Designing a nanobody against Lactobacillus johnsonii acylphosphatase

How can a binder cover a surface that mixes greasy and polar groups, when burying the first tends to help and taking water from the second has a cost? That is the problem posed by this site, a helix and its neighbouring loops on acylphosphatase from Lactobacillus johnsonii. All structures and binding outcomes here are computed, and none is measured in a laboratory.

Target sequence: MKTVTMRVTGLVQGVGFRWTTQMIAQELGITGTVKNNPDGSVSIVAQGDELPLEHFIKKIKASPSVAAHVDHVDLKIIPNTEKFTRFSVVY

Starting nanobody: QLQLVESGGGLVQAGGSMRLSCAASGSIINYAMGWHRQAPGKQRELVAAIFNGYTLYDDSVKGRFTISRDNTKNTVYLQMNSLKVEDTAVYYCARIDFRRYGDTIYWGQGTQVTVSS

This is the structural model for those sequences.
């Protein structure tokens, strides 16, 4: 089990990106959070097994919806200090 | 003004199946569509949602319920199989209009689903 953070830039707010991210996470068994940042970027915390997590990251990088456009993802692996039991949109 | 009209509810025996329909008076393309339910004395809760070919289900209904949509008919469906008494609730169709800091949700009037043992 690994935990990553992703800071996603592009056309990613007001376009259903958080909802799509939550749906992809549930599909892959990924837990964590997603939120909009004041600067227009989106912050993701994603936790799961290595292969599903790699699949999740790939889907986010490929712009997961027609309305969203992902320009860049700043990815960091972080310690598993918090356990998530679901994937939630937070504010 | 958008209207969402649910149909297909009623009484069903535990273990049975039921299909709900939601007809929208306007386009559902580019919106998330969902089903929520409210059991007596409880808060309204998300049951299932569909957006852009992706689906989301509450853990209590995974493997039993299937959400689908027909964009040409502006209609959303909820197929409910292996129904349990705890599935008894008013089921509401919803259209979610995306916003930066809080989506707008448009609700239907609801349809009663009652599961008897």
């Amino acid at each position: 089990m690994k935990t990553v953070t992703m800071r996603v830039t592009g056309l990613v707010q007001g376009v259903g990106f958080r909802w799509t991210t939550q749906m992809i996470a549930q599909e892959l068994g990924i837990t964590g959070t997603v939120k909009n940042n004041p600067d227009g970027s989106v912050s993701i915390v994603a936790q799961g097994d290595e292969l599903p997590l790699e699949h999740f990251i790939k889907k986010i990088k490929a712009s997961p919806s027609v309305a969203a456009h992902v320009d860049h993802v700043d990815l960091k692996i972080i310690p598993n200090t918090e356990k998530f039991t679901r994937f939630s949109v937070v504010y | 003004q958008l209207q969402l009209v649910e149909s297909g509810g009623g009484l069903v025996q535990a273990g049975g199946s039921m299909r709900l329909s939601c007809a929208a008076s306007g386009s559902i393309i580019n919106y998330a569509m969902g089903w929520h339910r409210q059991a007596p004395g409880k808060q309204r809760e998300l049951v299932a949602a569909i957006f852009n070919g992706y689906t989301l289900y509450d853990d209590s209904v995974k493997g039993r319920f299937t959400i689908s949509r027909d964009n040409t008919k502006n209609t959303v469906y909820l197929q409910m199989n292996s129904l349990k008494v705890e599935d008894t609730a008013v089921y509401y169709c919803a259209r979610i209009d995306f916003r930066r800091y809080g989506d707008t949700i448009y609700w239907g009037q609801g349809t009663q689903v009652t599961v008897s043992s």

Residues are numbered sequentially along each chain, not by an antibody scheme. Each round makes one mutation in the parent, the best nanobody so far, and is judged against it.

1. Binder F98, in CDR3, rests against target V15, G16 and W19. What does F98T do?

Result: The variant underperforms in silico and is dropped. It cannot be placed reliably on the target, so its contacts are unknown. Threonine is probably too small to cover the surface that the ring does.

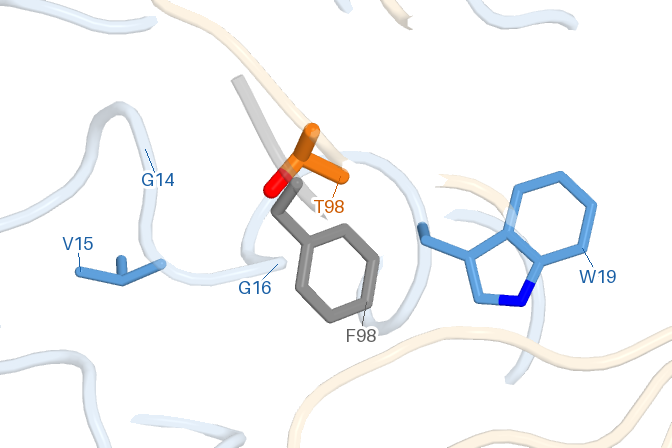
F98T beside target G14, V15, G16 and W19, with the old side chain gray, the new one orange and target residues blue. Each close-up shows one of several predicted models, with close polar atoms joined by dashes; the text goes by what most predictions agree on, which may be fewer bonds.

2. Binder R99, also in CDR3, hydrogen bonds to target R18 through its own backbone. How does R99T compare?

Result: It scores about level with the parent, and R99 stays. The variant's pose is uncertain, but a contact made by the backbone may depend little on the side chain.

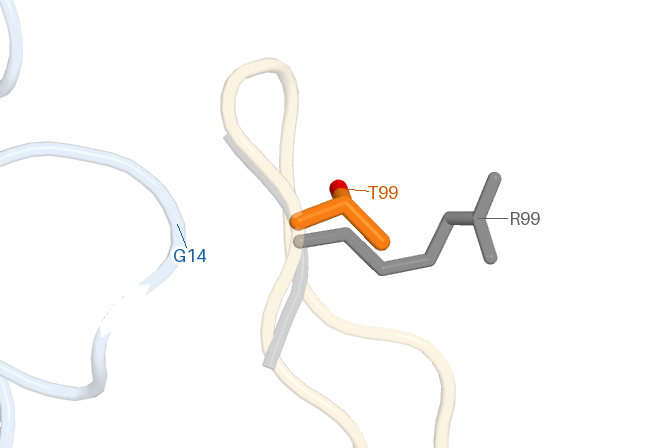
R99T, shown with target G14.

3. In CDR2, binder N52 only grazes the target loop at P64, S65 and V66. What follows from N52E?

Result: The variant is predicted to bind more tightly and becomes the parent. E52 lies against target S65 and V66 and hydrogen bonds to the backbone of V66 and A67. Binder Y54 gains a hydrogen bond to the target P64 backbone, while binder L56 leaves target Q22 and Q26, and binder Y57 loses its backbone bond to Q26. The longer side chain probably brings a good acceptor within reach of the loop's NH groups.

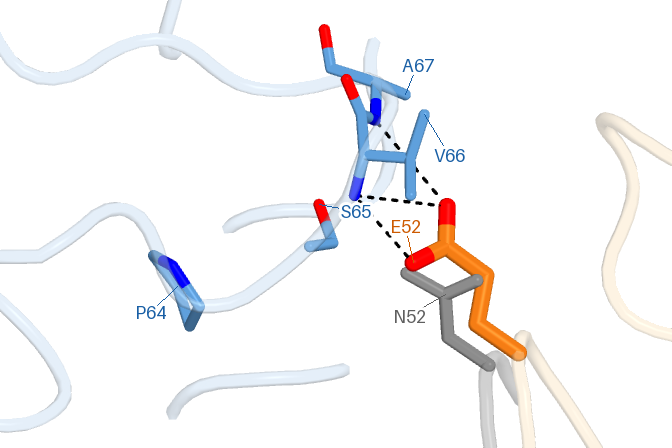
N52E with target P64, S65, V66 and A67.

4. Binder E52 now touches that target loop and bonds to its backbone. How does E52M fare?

Result: It scores below the parent, so E52 remains. M52 still touches target S65 and V66 but makes no hydrogen bonds there. New contacts from binder L56 to target Q26 and from binder R100 to the target P38 backbone do not compensate. This suggests that glutamate's carboxylate matters beyond its reach.

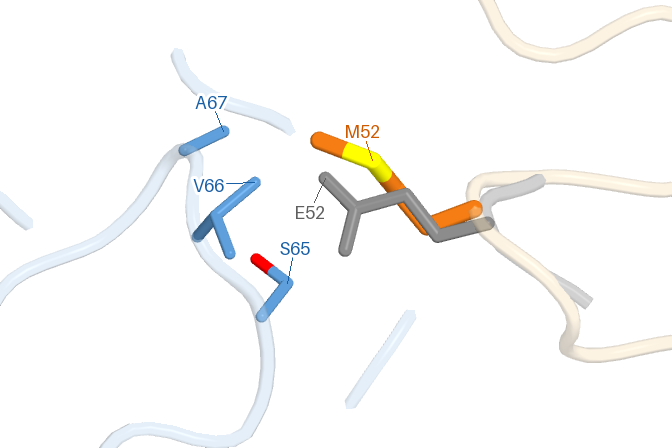
E52M with target S65, V66 and A67.

5. Binder Y101, in CDR3, makes only glancing contact with target Q13, N36, N37 and P38. What is the effect of Y101G?

Result: The variant outperforms the parent in silico and replaces it. The G101 backbone hydrogen bonds to target R18 in place of the binder R100 backbone, and binder D103 forms a salt bridge with R18. Binder L56 and Y57 regain their contacts with target Q26. Trading a little-used ring for flexible glycine may let CDR3 settle more comfortably.

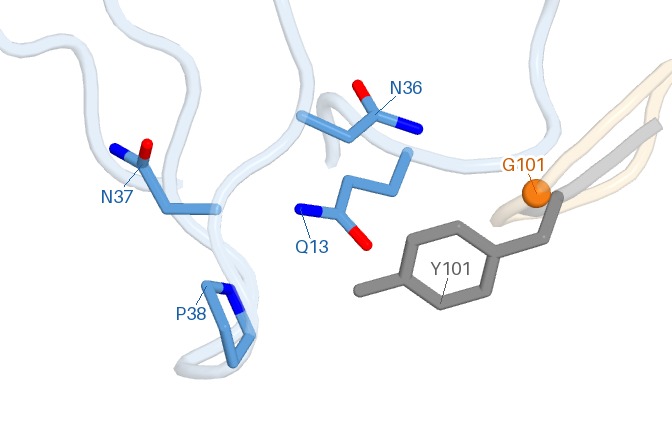
Y101G near target Q13, N36, N37 and P38.

6. In this parent, binder F98 covers target G14, V15, G16 and W19. What happens with F98P?

Result: It is far inferior by the score and is discarded. No dependable pose emerges. Proline removes the aromatic ring, restricts the backbone and lacks an amide hydrogen, any of which could contribute.

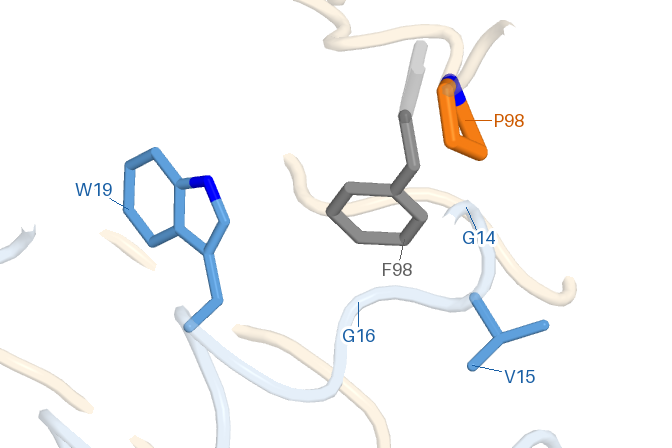
F98P laid onto the parent's pose, with target G14, V15, G16 and W19.

7. Binder A49, in CDR2, sits against target W19. How does A49S, which adds a hydroxyl, compare?

Result: The variant is predicted to bind more weakly, and A49 is retained. S49 still touches W19, so the contacts do not explain the difference. One possibility is that the hydroxyl loses water beside the indole ring without finding a new partner.

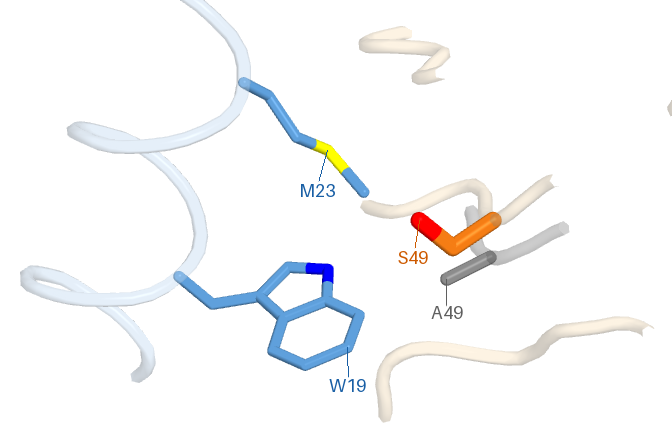
A49S with target W19 and M23.

8. Binder F98 still spans target G14, V15, G16 and W19. What does F98T do now that E52 and G101 are present?

Result: It scores far below the parent, which keeps F98. Again the variant has no trustworthy placement. Together with proline, threonine points to a need for a broad side chain over this glycine-rich stretch of the target.

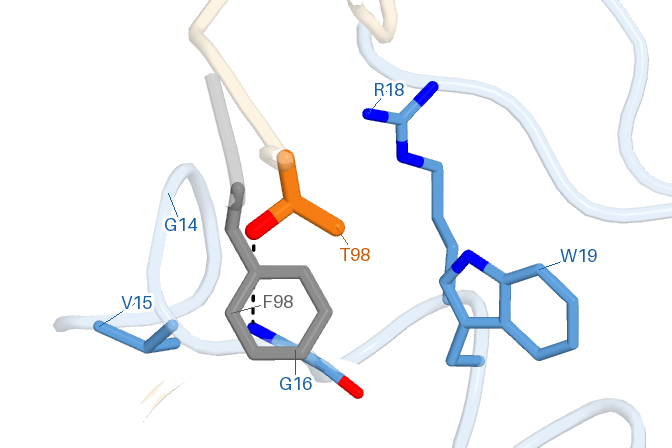
F98T with target G14, V15, G16, R18 and W19.

9. In CDR1, binder A32 just brushes target W19. What comes of A32V?

Result: The variant is superior by the score and is carried forward. V32 makes fuller contact with W19, as does binder L56, and binder F51 trades target G16 for T20. Backbone hydrogen bonds from binder R100 to target N36 and from binder G101 to target R18 are lost. Better nonpolar packing around the tryptophan appears to outweigh those losses.

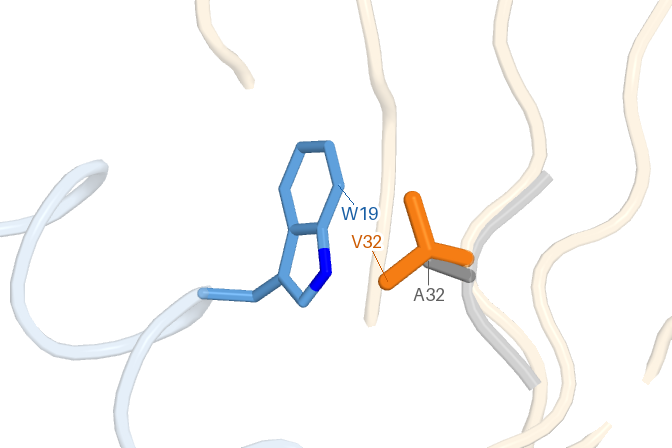
A32V beside target W19.

10. Binder L56, in CDR2, lies along the target helix at W19, Q22, M23 and Q26. How does L56N fare?

Result: It underperforms badly in silico, so L56 stays. N56 touches only M23. Binder F51 moves from target M23 to G16 and W19, binder I96 loses W19, and binder Y57 loses its bond to Q26, although binder R100 regains its bond to target N36. Asparagine is near leucine in size, so its polarity is the likelier cause.

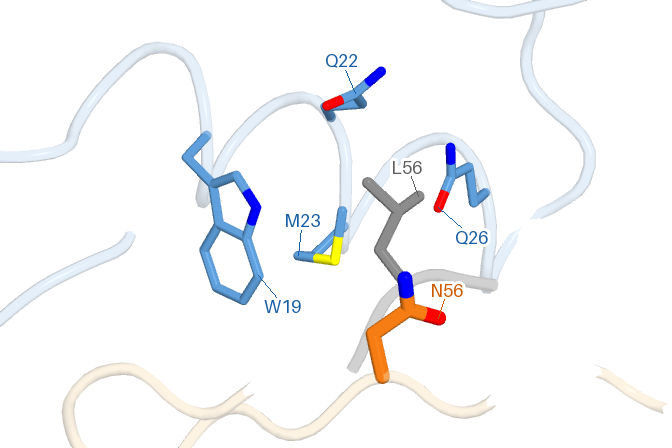
L56N with target W19, Q22, M23 and Q26.

11. With V32 in place, binder F98 continues to contact target G14, V15, G16 and W19. What does F98T do in this setting?

Result: The variant scores below the parent and is set aside. T98 touches G16 and hydrogen bonds to its backbone but gives up G14, V15 and W19. Binder F51 exchanges target T20 for G16, and binder D103 gains a salt bridge with target R18. The added polar contacts apparently cannot replace the ring's coverage.

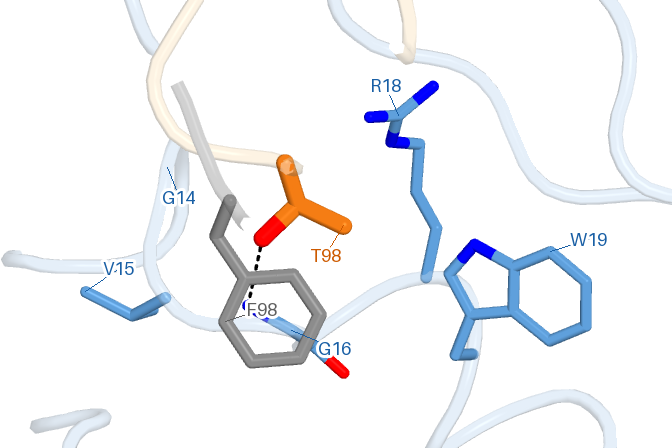
F98T among target G14, V15, G16, R18 and W19.

12. Binder G53, in CDR2, has no consistent contact with the target. What is the effect of G53R?

Result: Predicted binding is about unchanged, and the parent keeps G53. R53 hydrogen bonds to the backbone of target P64. The cost of ordering a long side chain and displacing its water may cancel what that bond offers.

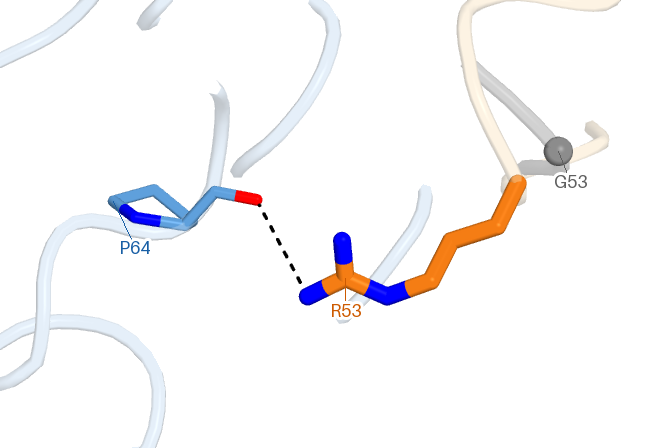
G53R beside target P64.

13. Binder L56 remains against target W19, Q22, M23 and Q26. What happens with L56K?

Result: The variant is predicted to bind much more weakly and is rejected. The pose shifts, leaving K56 touching only M23. The contacts of binder F51, Y57 and I96 change as they do with asparagine, and binder R99 gains a backbone bond to target R18. A neutral amide and a long charged chain cause similar disruption, which suggests that this position needs a hydrophobic group.

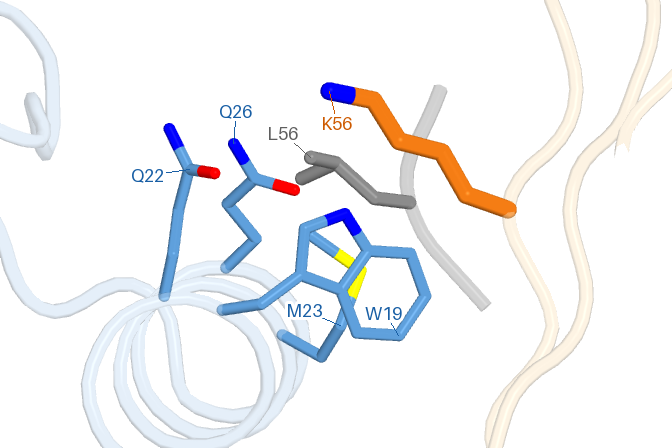
L56K with target W19, Q22, M23 and Q26.

14. Binder F51, in CDR2, leans on target T20 and M23. How does F51V compare?

Result: By the score it is far inferior, so F51 remains. V51 keeps M23 but no longer reaches T20. Since valine is also nonpolar, the ring's size and shape are probably what count.

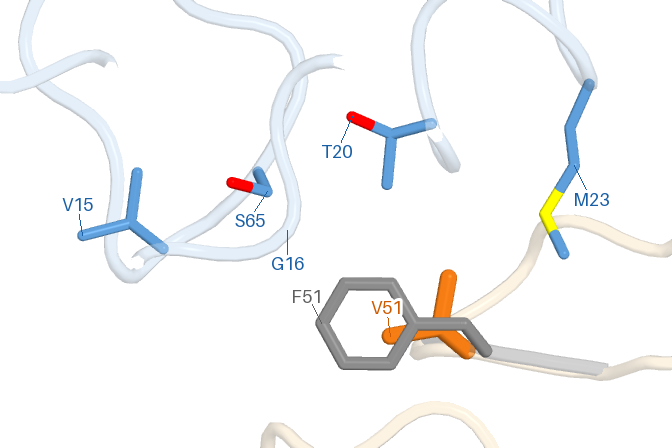
F51V with target V15, G16, T20, M23 and S65.

15. Binder I105, in CDR3, makes no lasting contact with the target. What follows from I105Y?

Result: The variant scores above the parent and takes its place. Y105 makes only light contact with target W19, which hardly explains the gain. The larger ring may help shelter the tryptophan or support the shape of CDR3.

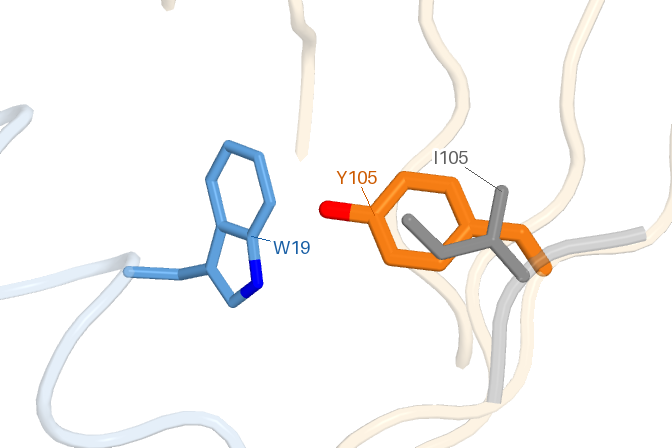
I105Y beside target W19.

16. Binder Y54, in CDR2, lies across target T20, M23 and I24 and hydrogen bonds to the backbone of target P64. What does Y54G do?

Result: It underperforms by a wide margin in silico, and Y54 is kept. The variant's position on the target is unresolved. Glycine removes a side chain that bridges the target's helix and loop, the likely reason it fares so differently here than at the lightly engaged binder Y101.

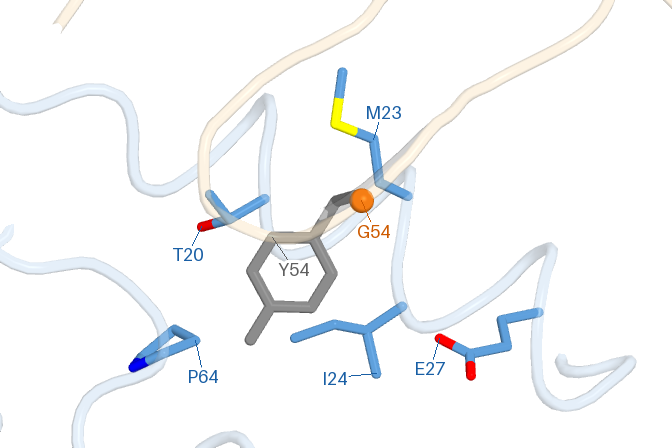
Y54G laid onto the parent's pose, with target T20, M23, I24, E27 and P64.

The best design is the one from round 15, carrying A32V, N52E, Y101G and I105Y. It scores far above the starting nanobody, and its interface is predicted with confidence.

Final nanobody: QLQLVESGGGLVQAGGSMRLSCAASGSIINYVMGWHRQAPGKQRELVAAIFEGYTLYDDSVKGRFTISRDNTKNTVYLQMNSLKVEDTAVYYCARIDFRRGGDTYYWGQGTQVTVSS

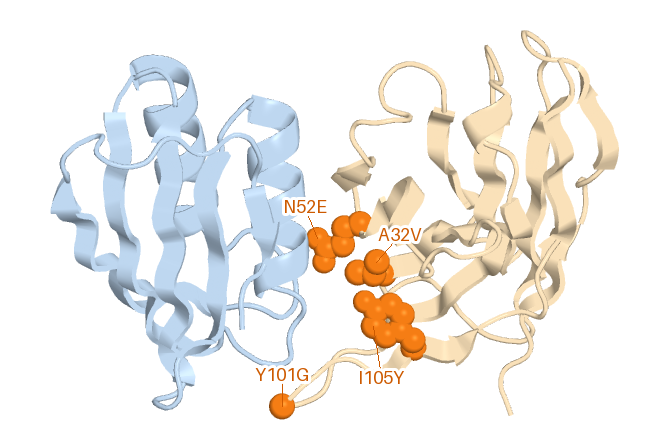
The whole final complex, with the target pale blue, the binder pale orange and the side chains that differ from the start as orange spheres.

What does this target want from a binder? The predictions favor a nonpolar cover for its helix, centred on target W19 and M23. Binder F51, Y54 and L56 carry much of that cover, and binder F98 extends it over target G14, V15 and G16. Among the residues tried, aromatic rings are preferred at 51, 54 and 98, and leucine at 56. Around target W19, the favored binder residues are valine at 32, alanine at 49 and, for less clear reasons, tyrosine at 105. Binder L46 and I96 also touch that tryptophan and D103 hydrogen bonds to it, though none of these is tested by mutation.

Beside the target loops, the predictions favor glutamate at binder 52, accepting a hydrogen bond from the target V66 backbone, and glycine over tyrosine at binder 101. They argue against shrinking the well-seated aromatics, putting polar side chains at 49 or 56, or removing the carboxylate at 52. An added hydrogen bond does not ensure tighter predicted binding, as binder R53 and T98 show.